Designing a nanobody against a nucleotidyltransferase domain protein

The target is a nucleotidyltransferase domain-containing protein from Candidatus Nanohalobium constans, possibly just one domain of it. The site combines helix, strand and loop, with many acidic side chains and some hydrophobic ones. Every structure and binding effect described here is computed, and none is measured.

Target sequence: MSELPHRKAFEQFAEQAQKELGDSLDKLFLYGSVACDQQTEQSDVDILAVVEVTDQKEKLRDIAFEIGIQYGISFSPIVKTEKEYEEMKNTVYGREVRSTGELYV

Starting nanobody: EVQLQASGGGLVQPGGSLRLSCAASGIRLFALTMSWYRQAPGKQREVVATIKVEGDIDYQDSVEGRFTISRDMAKNTVYLQMNSLKPEDTAVYFCNAEKSKRRSVDYWGQGTQVTVSS

Computed backbone of the complex, before any changes:
Amino acid sequence: MSELPHRKAFEQFAEQAQKELGDSLDKLFLYGSVACDQQTEQSDVDILAVVEVTDQKEKLRDIAFEIGIQYGISFSPIVKTEKEYEEMKNTVYGREVRSTGELYV
Amino acid sequence: EVQLQASGGGLVQPGGSLRLSCAASGIRLFALTMSWYRQAPGKQREVVATIKVEGDIDYQDSVEGRFTISRDMAKNTVYLQMNSLKPEDTAVYFCNAEKSKRRSVDYWGQGTQVTVSS
């Protein structure tokens, strides 16, 4: 059986992010080609994450990088604070993520 | 928009069984504590069964051994298997999803009627 690792890699990222951040991880979206099951080998795992404080952005980016190396793929994490998310959620980008993405947290 | 859609209620005789379903849309069950509540006529709404994010399950004493809560992550659905039904189980049953106690974010489904009578 041949299947691309992107969704499995995302699920491992989500699990580790929830473990490390707990309630400080406010929202987690998977979007883009992986969410639509249209990924190719060169596709990134597109993520929008919303965190409580700025310091947690780096932690999530580090988790995404490490898991990307583990699976041989790239993540494209966009990480916002709760305030930043409120400011962008109704932009074209924000509405697209909310309407076409999968919300895990 | 997050929605919970409860179904599977009906009329059964004492000793019968029903399986309730709660299908979630707009959110994956990944980080949610899921509960079934019920409200009988003239009574307060009460929790019947809970399955926590980590998988821990808790039941109200009166249903333990007869009811089973479970979830199917692939179908994004939570179930309540109700066996050995009694007239006192008659109620409207609701599903609830709780994201985080600190943030106090809850989602409620519409109720489904369960009636147990001879």

Numbering is sequential along each chain, not by an antibody scheme. Two nanobody loops meet the site. In CDR1, I27, R28, F30 and A31 lie against the target's helix residues A14 and E15 and strand residues L103 to V105. In CDR3, K99, S100, R102 and R103 reach the target's D23, D26 and E82. Mutations are always in the nanobody, and each mutant is built on the best design so far and compared with it.

Q: The nanobody's G26 grazes the target's L103, and its S100 hydrogen-bonds to the target's D23. What do G26D and S100G do?

A: The mutant ranks far lower and has no reliable pose. Glycine cannot replace the serine hydroxyl, and aspartate brings negative charge toward an acidic target. Either could be responsible.

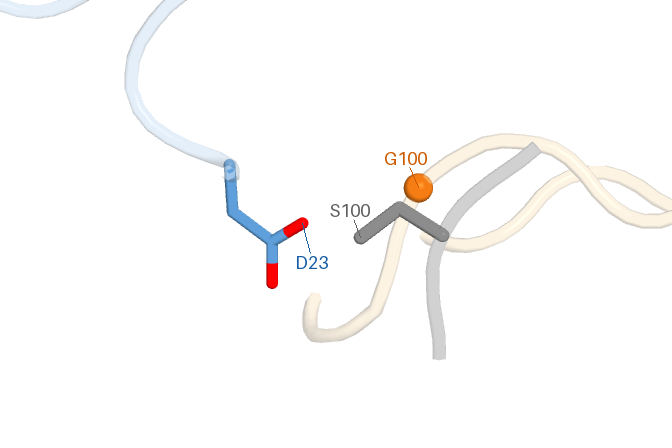
S100G near the target's D23, laid onto the earlier pose, with the old side chain gray, the new one orange and target residues blue. In every panel, a dashed line is a polar contact in that particular model; only those that persist from model to model count as bonds in the text.

Q: I27 rests on the target's L103, and R102 forms a salt bridge with the target's D23. How do I27V and R102K fare?

A: They bring a large predicted loss, with no dependable placement. Both are conservative, but valine is shorter than isoleucine, and lysine lacks arginine's broad hydrogen-bonding group. Shape may matter here as well as chemical class.

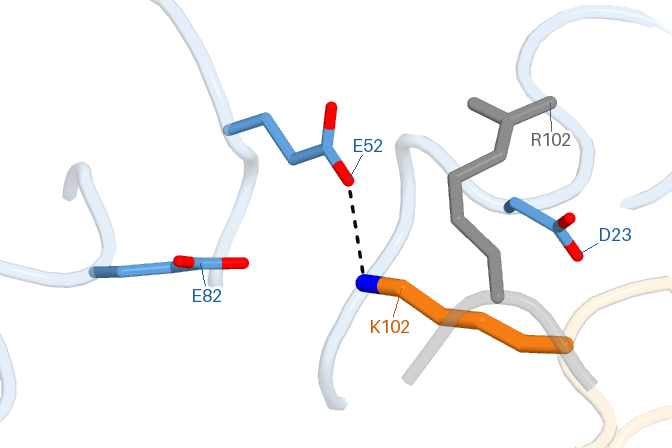
R102K with the target's D23, E52 and E82.

Q: F30 lies against the target's A14, E15, Y104 and V105, while A31 touches only V105. What happens with F30L and A31L?

A: Computed binding goes up, and both mutations are carried forward. L30 now sits on the target's E11 and Y104. L31 covers A14, E15, Q18 and Y104, and its backbone hydrogen-bonds to Q18. The nanobody's R28 also gains contact with the target's E102. The leucines probably fit the surface between helix and strand better than one large and one tiny side chain, though neither can take the credit alone.

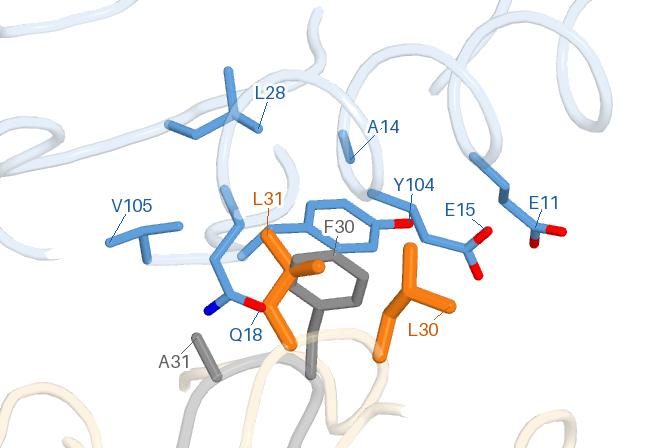
F30L and A31L among the target's E11, A14, E15, Q18, Y104 and V105.

Q: L30 contacts the target's E11 and Y104. K99 hydrogen-bonds to the backbone of the target's D26 and leans on V105. What about L30R with K99V?

A: The calculation strongly disfavors the pair and cannot settle on a pose. Valine has neither lysine's reach nor its amino group, and arginine may pack poorly at position 30 despite the nearby glutamates.

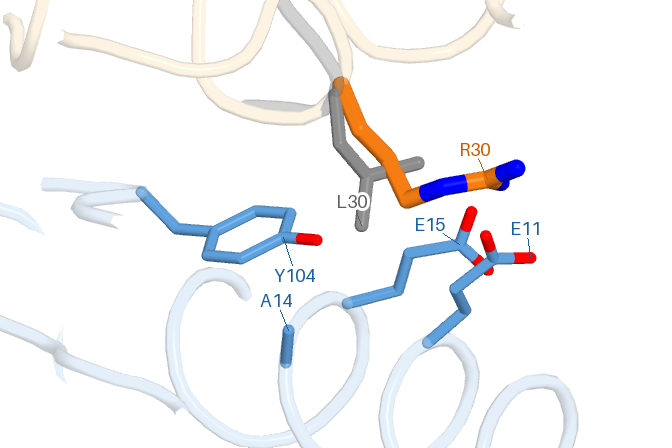
L30R laid onto the earlier pose, by the target's E11, A14, E15 and Y104.

Q: What if L30, on the target's E11 and Y104, reverts through L30F, while K101, which brushes the target's D23, undergoes K101S?

A: This mutant ranks lower. F30 keeps E11 and Y104 and adds E15, while S101 has no lasting contact. Touching more of the target is no guarantee of a predicted gain. The ring may fit less well beside L31, or the lost positive charge may matter.

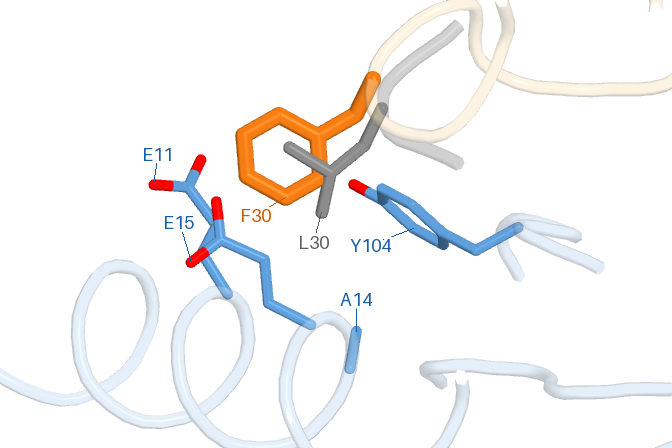
L30F with the target's E11, A14, E15 and Y104.

Q: K101 brushes the target's D23, and the nanobody's S104 has no regular contact. Where do K101S and S104D lead?

A: The predicted effect is negative. S101 still skims D23 and the new aspartate stays off the target, but L31 loses its backbone hydrogen bond to the target's Q18. The contacts do not explain that change in another loop. Both mutations make CDR3 less positive, which plausibly suits this acidic surface less well.

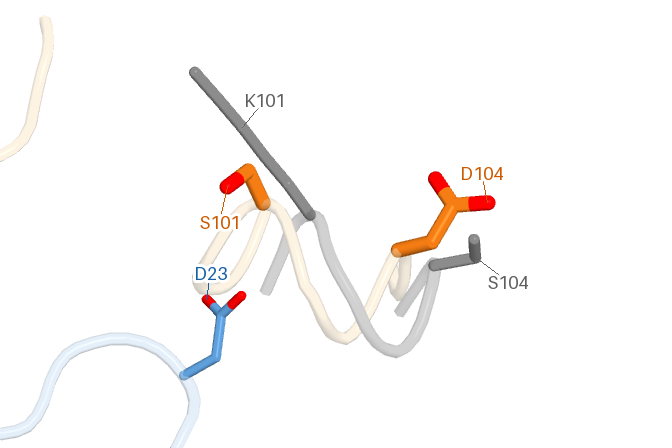
K101S and S104D, shown with the target's D23.

Q: R28 lies along the target's E102 and Y104 and pairs backbone to backbone with L103. L31 sits on the target's A14, E15, Q18 and Y104. What follows from R28S and L31I?

A: Computed binding drops sharply, and the pose becomes uncertain. Serine could keep a backbone bond but cannot cover the strand as arginine does. Isoleucine branches closer to the backbone than leucine, which may spoil the fit against the helix.

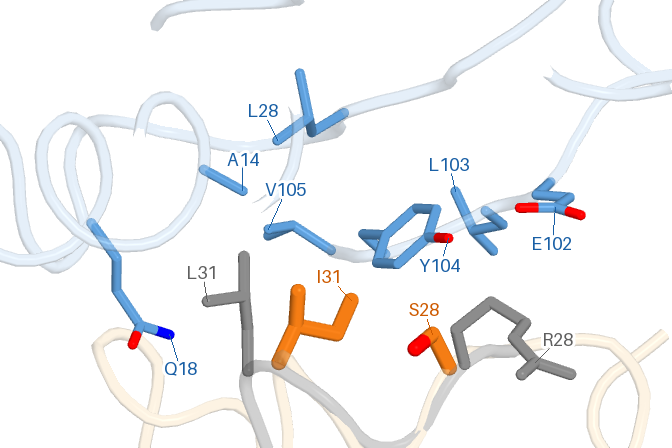
R28S and L31I laid onto the earlier pose, near the target's A14, Q18 and E102 to V105.

Q: L30 and L31 share the target's Y104 and the helix from E11 to Q18. How does the calculation treat L30W and L31A?

A: It ranks them far lower and finds no trustworthy pose. The combination resembles the starting arrangement with a bigger ring. Tryptophan may be too bulky, and alanine probably leaves bare the surface that L31 covers.

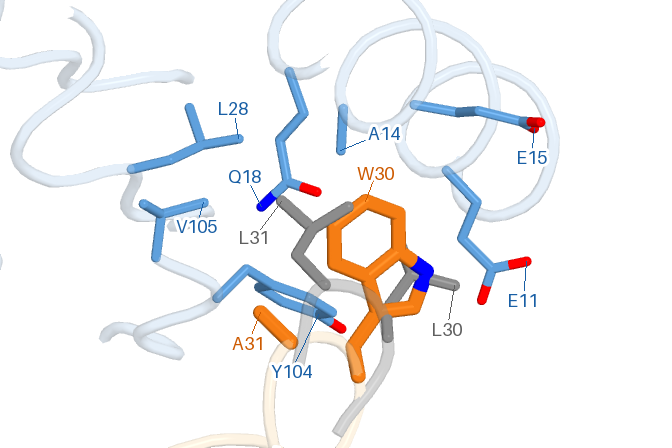
L30W and L31A with the target's E11, A14, E15, Q18, Y104 and V105.

Q: S100 hydrogen-bonds to the target's D23, and K101 just reaches it. What is the effect of S100I and K101S?

A: The predicted loss is large, with no clear placement. Isoleucine puts hydrocarbon where a hydroxyl meets a carboxylate. That may explain a steeper fall than in the earlier K101S mutants, though S100I is not tested alone.

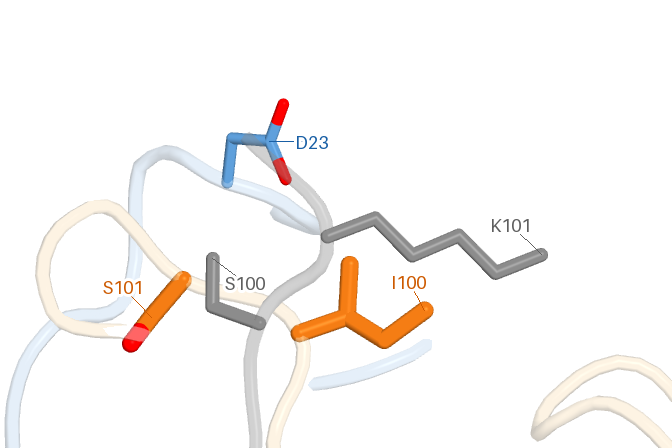
S100I and K101S beside the target's D23.

Q: L31 covers the target's A14, E15, Q18 and Y104, and the nanobody's R103 forms salt bridges with the target's D26, E52 and E82. What do L31V and R103Q do?

A: They are heavily disfavored by the calculation, leaving no credible pose. Glutamine can hydrogen-bond but offers no charge to the acidic cluster. Valine is shorter than leucine and, like isoleucine, branches early.

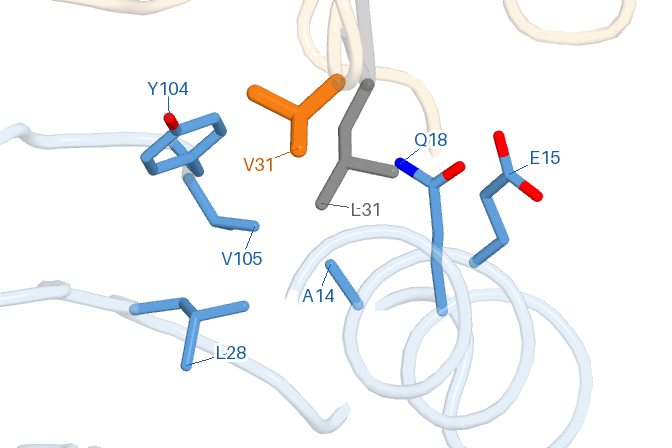
L31V laid onto the earlier pose, by the target's A14, E15, Q18, Y104 and V105.

Q: R28 runs along the target's E102 to Y104, and S100 bonds to the target's D23. How do R28M and S100T compare?

A: They rank far lower, and the nanobody has no settled position. Methionine keeps much of arginine's length without its charge. Threonine keeps the hydroxyl but adds a methyl group. The charge at 28 or the compactness at 100 may therefore matter.

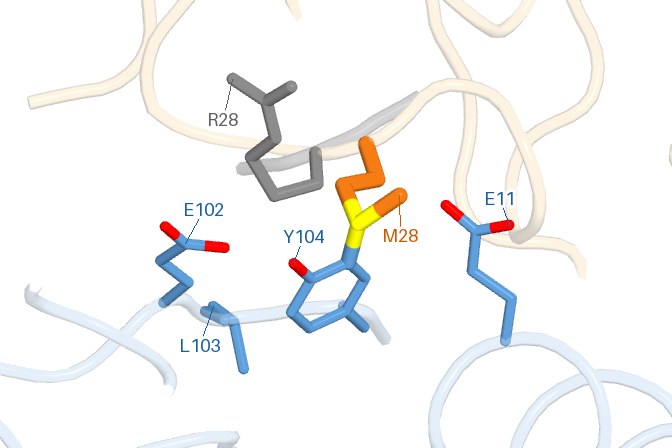
R28M with the target's E11, E102, L103 and Y104.

Q: K101 is at the edge of the target's D23, while R103 engages the target's D26, E52 and E82. What comes of K101R and R103Y?

A: The predicted effect is strongly negative, with no reliable pose. K101R preserves charge, so suspicion falls more on tyrosine, which cannot form salt bridges. The pairing leaves this unproven.

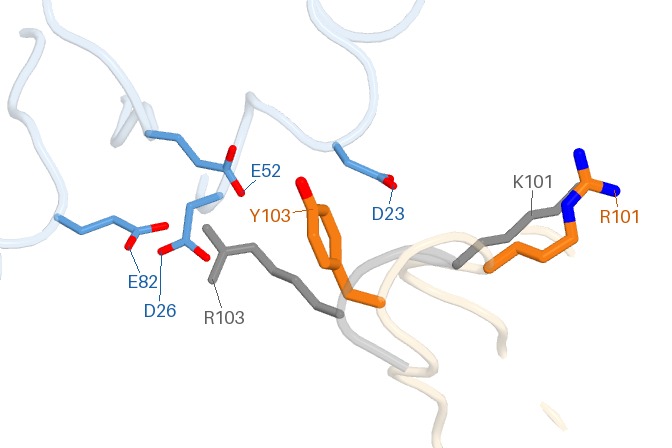
K101R and R103Y laid onto the earlier pose, with the target's D23, D26, E52 and E82.

Q: Neither E54 in CDR2 nor D106 in CDR3 stays in touch with the target. What do E54D and D106N change?

A: Computed binding is about the same, and the mutations are not kept. Both positions remain off the target, although L30 picks up the target's E15. Removing a negative charge away from the interface appears to do little in this pairing.

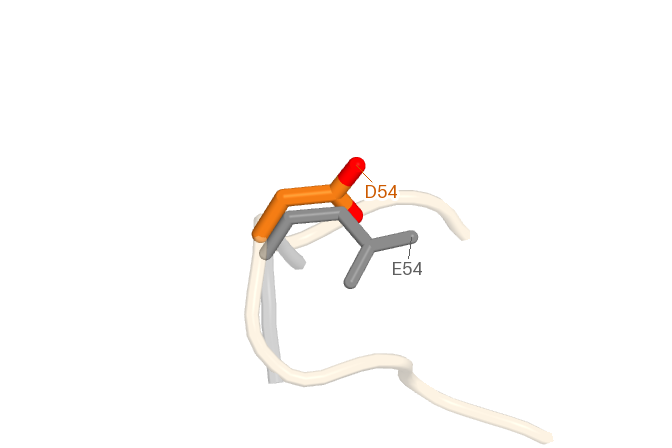
E54D, with no target residue close enough to be drawn.

Q: I27 rests on the target's L103 and Y104, and L30 on E11 and Y104. What happens with I27Y and L30H?

A: The mutant ranks far lower and cannot be placed with confidence. Both mutations exchange an aliphatic side chain for a rigid, more polar ring, which may fit poorly around the target's tyrosine.

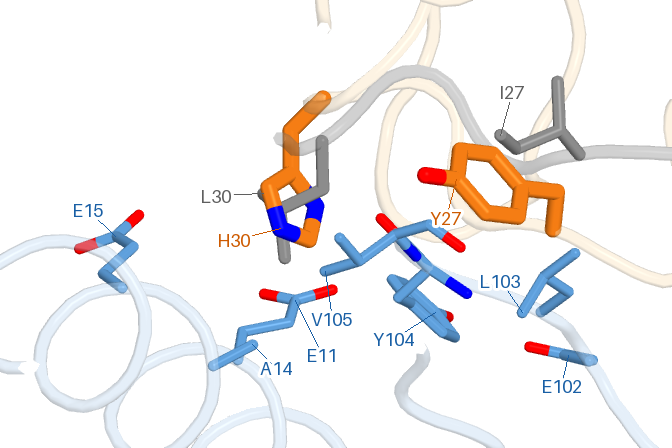
I27Y and L30H near the target's E11, A14, E15 and E102 to V105.

Q: With L30 on the target's E11 and Y104, and K101 skimming the target's D23, how do L30Y and K101R fare?

A: A large predicted loss follows, without a dependable pose. Phenylalanine at 30 allows a pose, so tyrosine's extra hydroxyl may be awkward. However, K101R also appears in an earlier large loss and cannot be cleared.

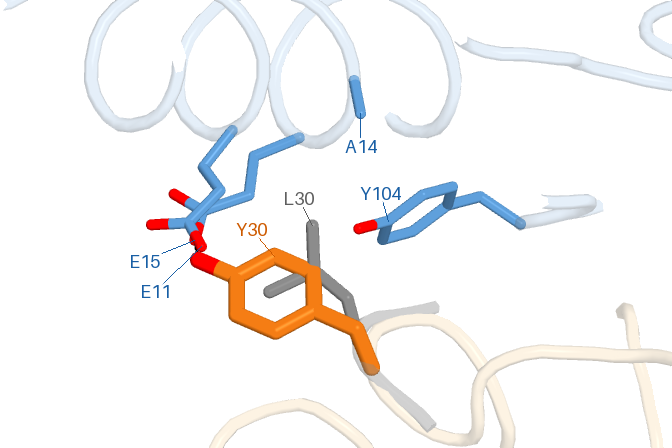
L30Y with the target's E11, A14, E15 and Y104.

Q: M34 has no regular target contact. K99 bonds to the backbone of the target's D26 and leans on V105. What do M34L and K99R do?

A: The pair is favored by the calculation and becomes the best design so far. R99 keeps V105 and trades the D26 bond for hydrogen bonds to the target's Q18 and the backbone of G22 and L25. Arginine can donate hydrogen bonds in several directions, which likely suits the turn after the helix. L34 stays off the target, but an indirect contribution remains possible.

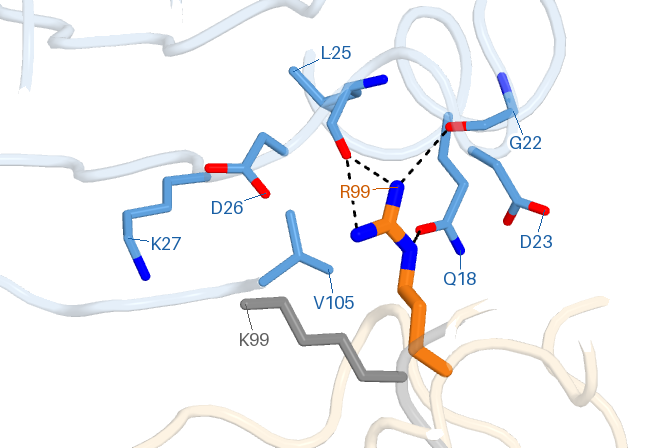
K99R among the target's Q18, G22, D23, L25, D26, K27 and V105.

Q: In this design, neither L32 nor K101 has a lasting target contact. What is the result of L32Y and K101S?

A: Computed binding falls steeply, and the pose is no longer reliable. Direct contacts offer no explanation. Tyrosine might reshape CDR1, and every mutant carrying K101S ranks lower, though always with a second mutation.

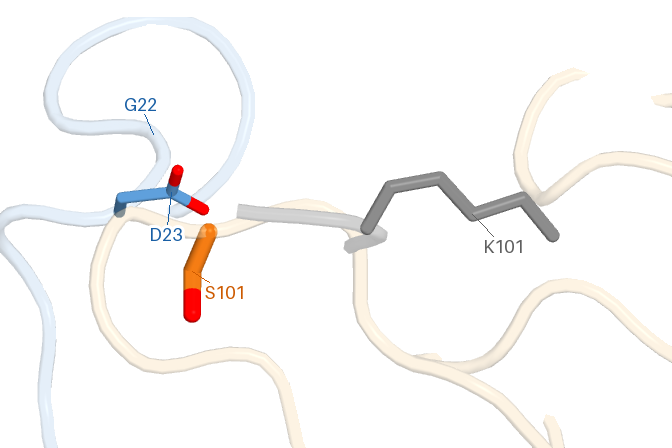
K101S laid onto the earlier pose, near the target's G22 and D23.

The best design overall carries F30L, A31L, M34L and K99R. It ranks far higher than the start, and its predicted interface is moderately confident.

Final nanobody: EVQLQASGGGLVQPGGSLRLSCAASGIRLLLLTLSWYRQAPGKQREVVATIKVEGDIDYQDSVEGRFTISRDMAKNTVYLQMNSLKPEDTAVYFCNAERSKRRSVDYWGQGTQVTVSS

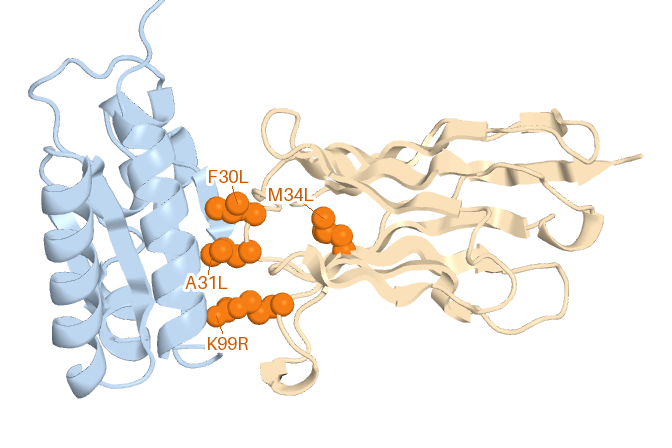
The final complex, with the target pale blue, the nanobody pale orange and side chains that differ from the start as orange spheres.

So what does this target want? In CDR1, the predictions favor medium-sized aliphatic side chains: I27 on the target's L103 and Y104, L30 on E11 and Y104, and L31 on A14, E15, Q18 and V105. Between them, R28 lies along the target's strand and pairs with its backbone.

In CDR3, they favor hydrogen-bond donors and positive charge: R99 for the target's Q18 and loop backbone, a small hydroxyl at S100 and an arginine at 102 for D23, and R103 for D26, E52 and E82.

The calculation disfavors mutants with rings or charge at 30, shorter or early-branching side chains at 31, replacements for S100, or less positive charge in the contacting part of CDR3. Since mutations always come in pairs, these preferences are inferences, and even conservative swaps near this interface deserve caution.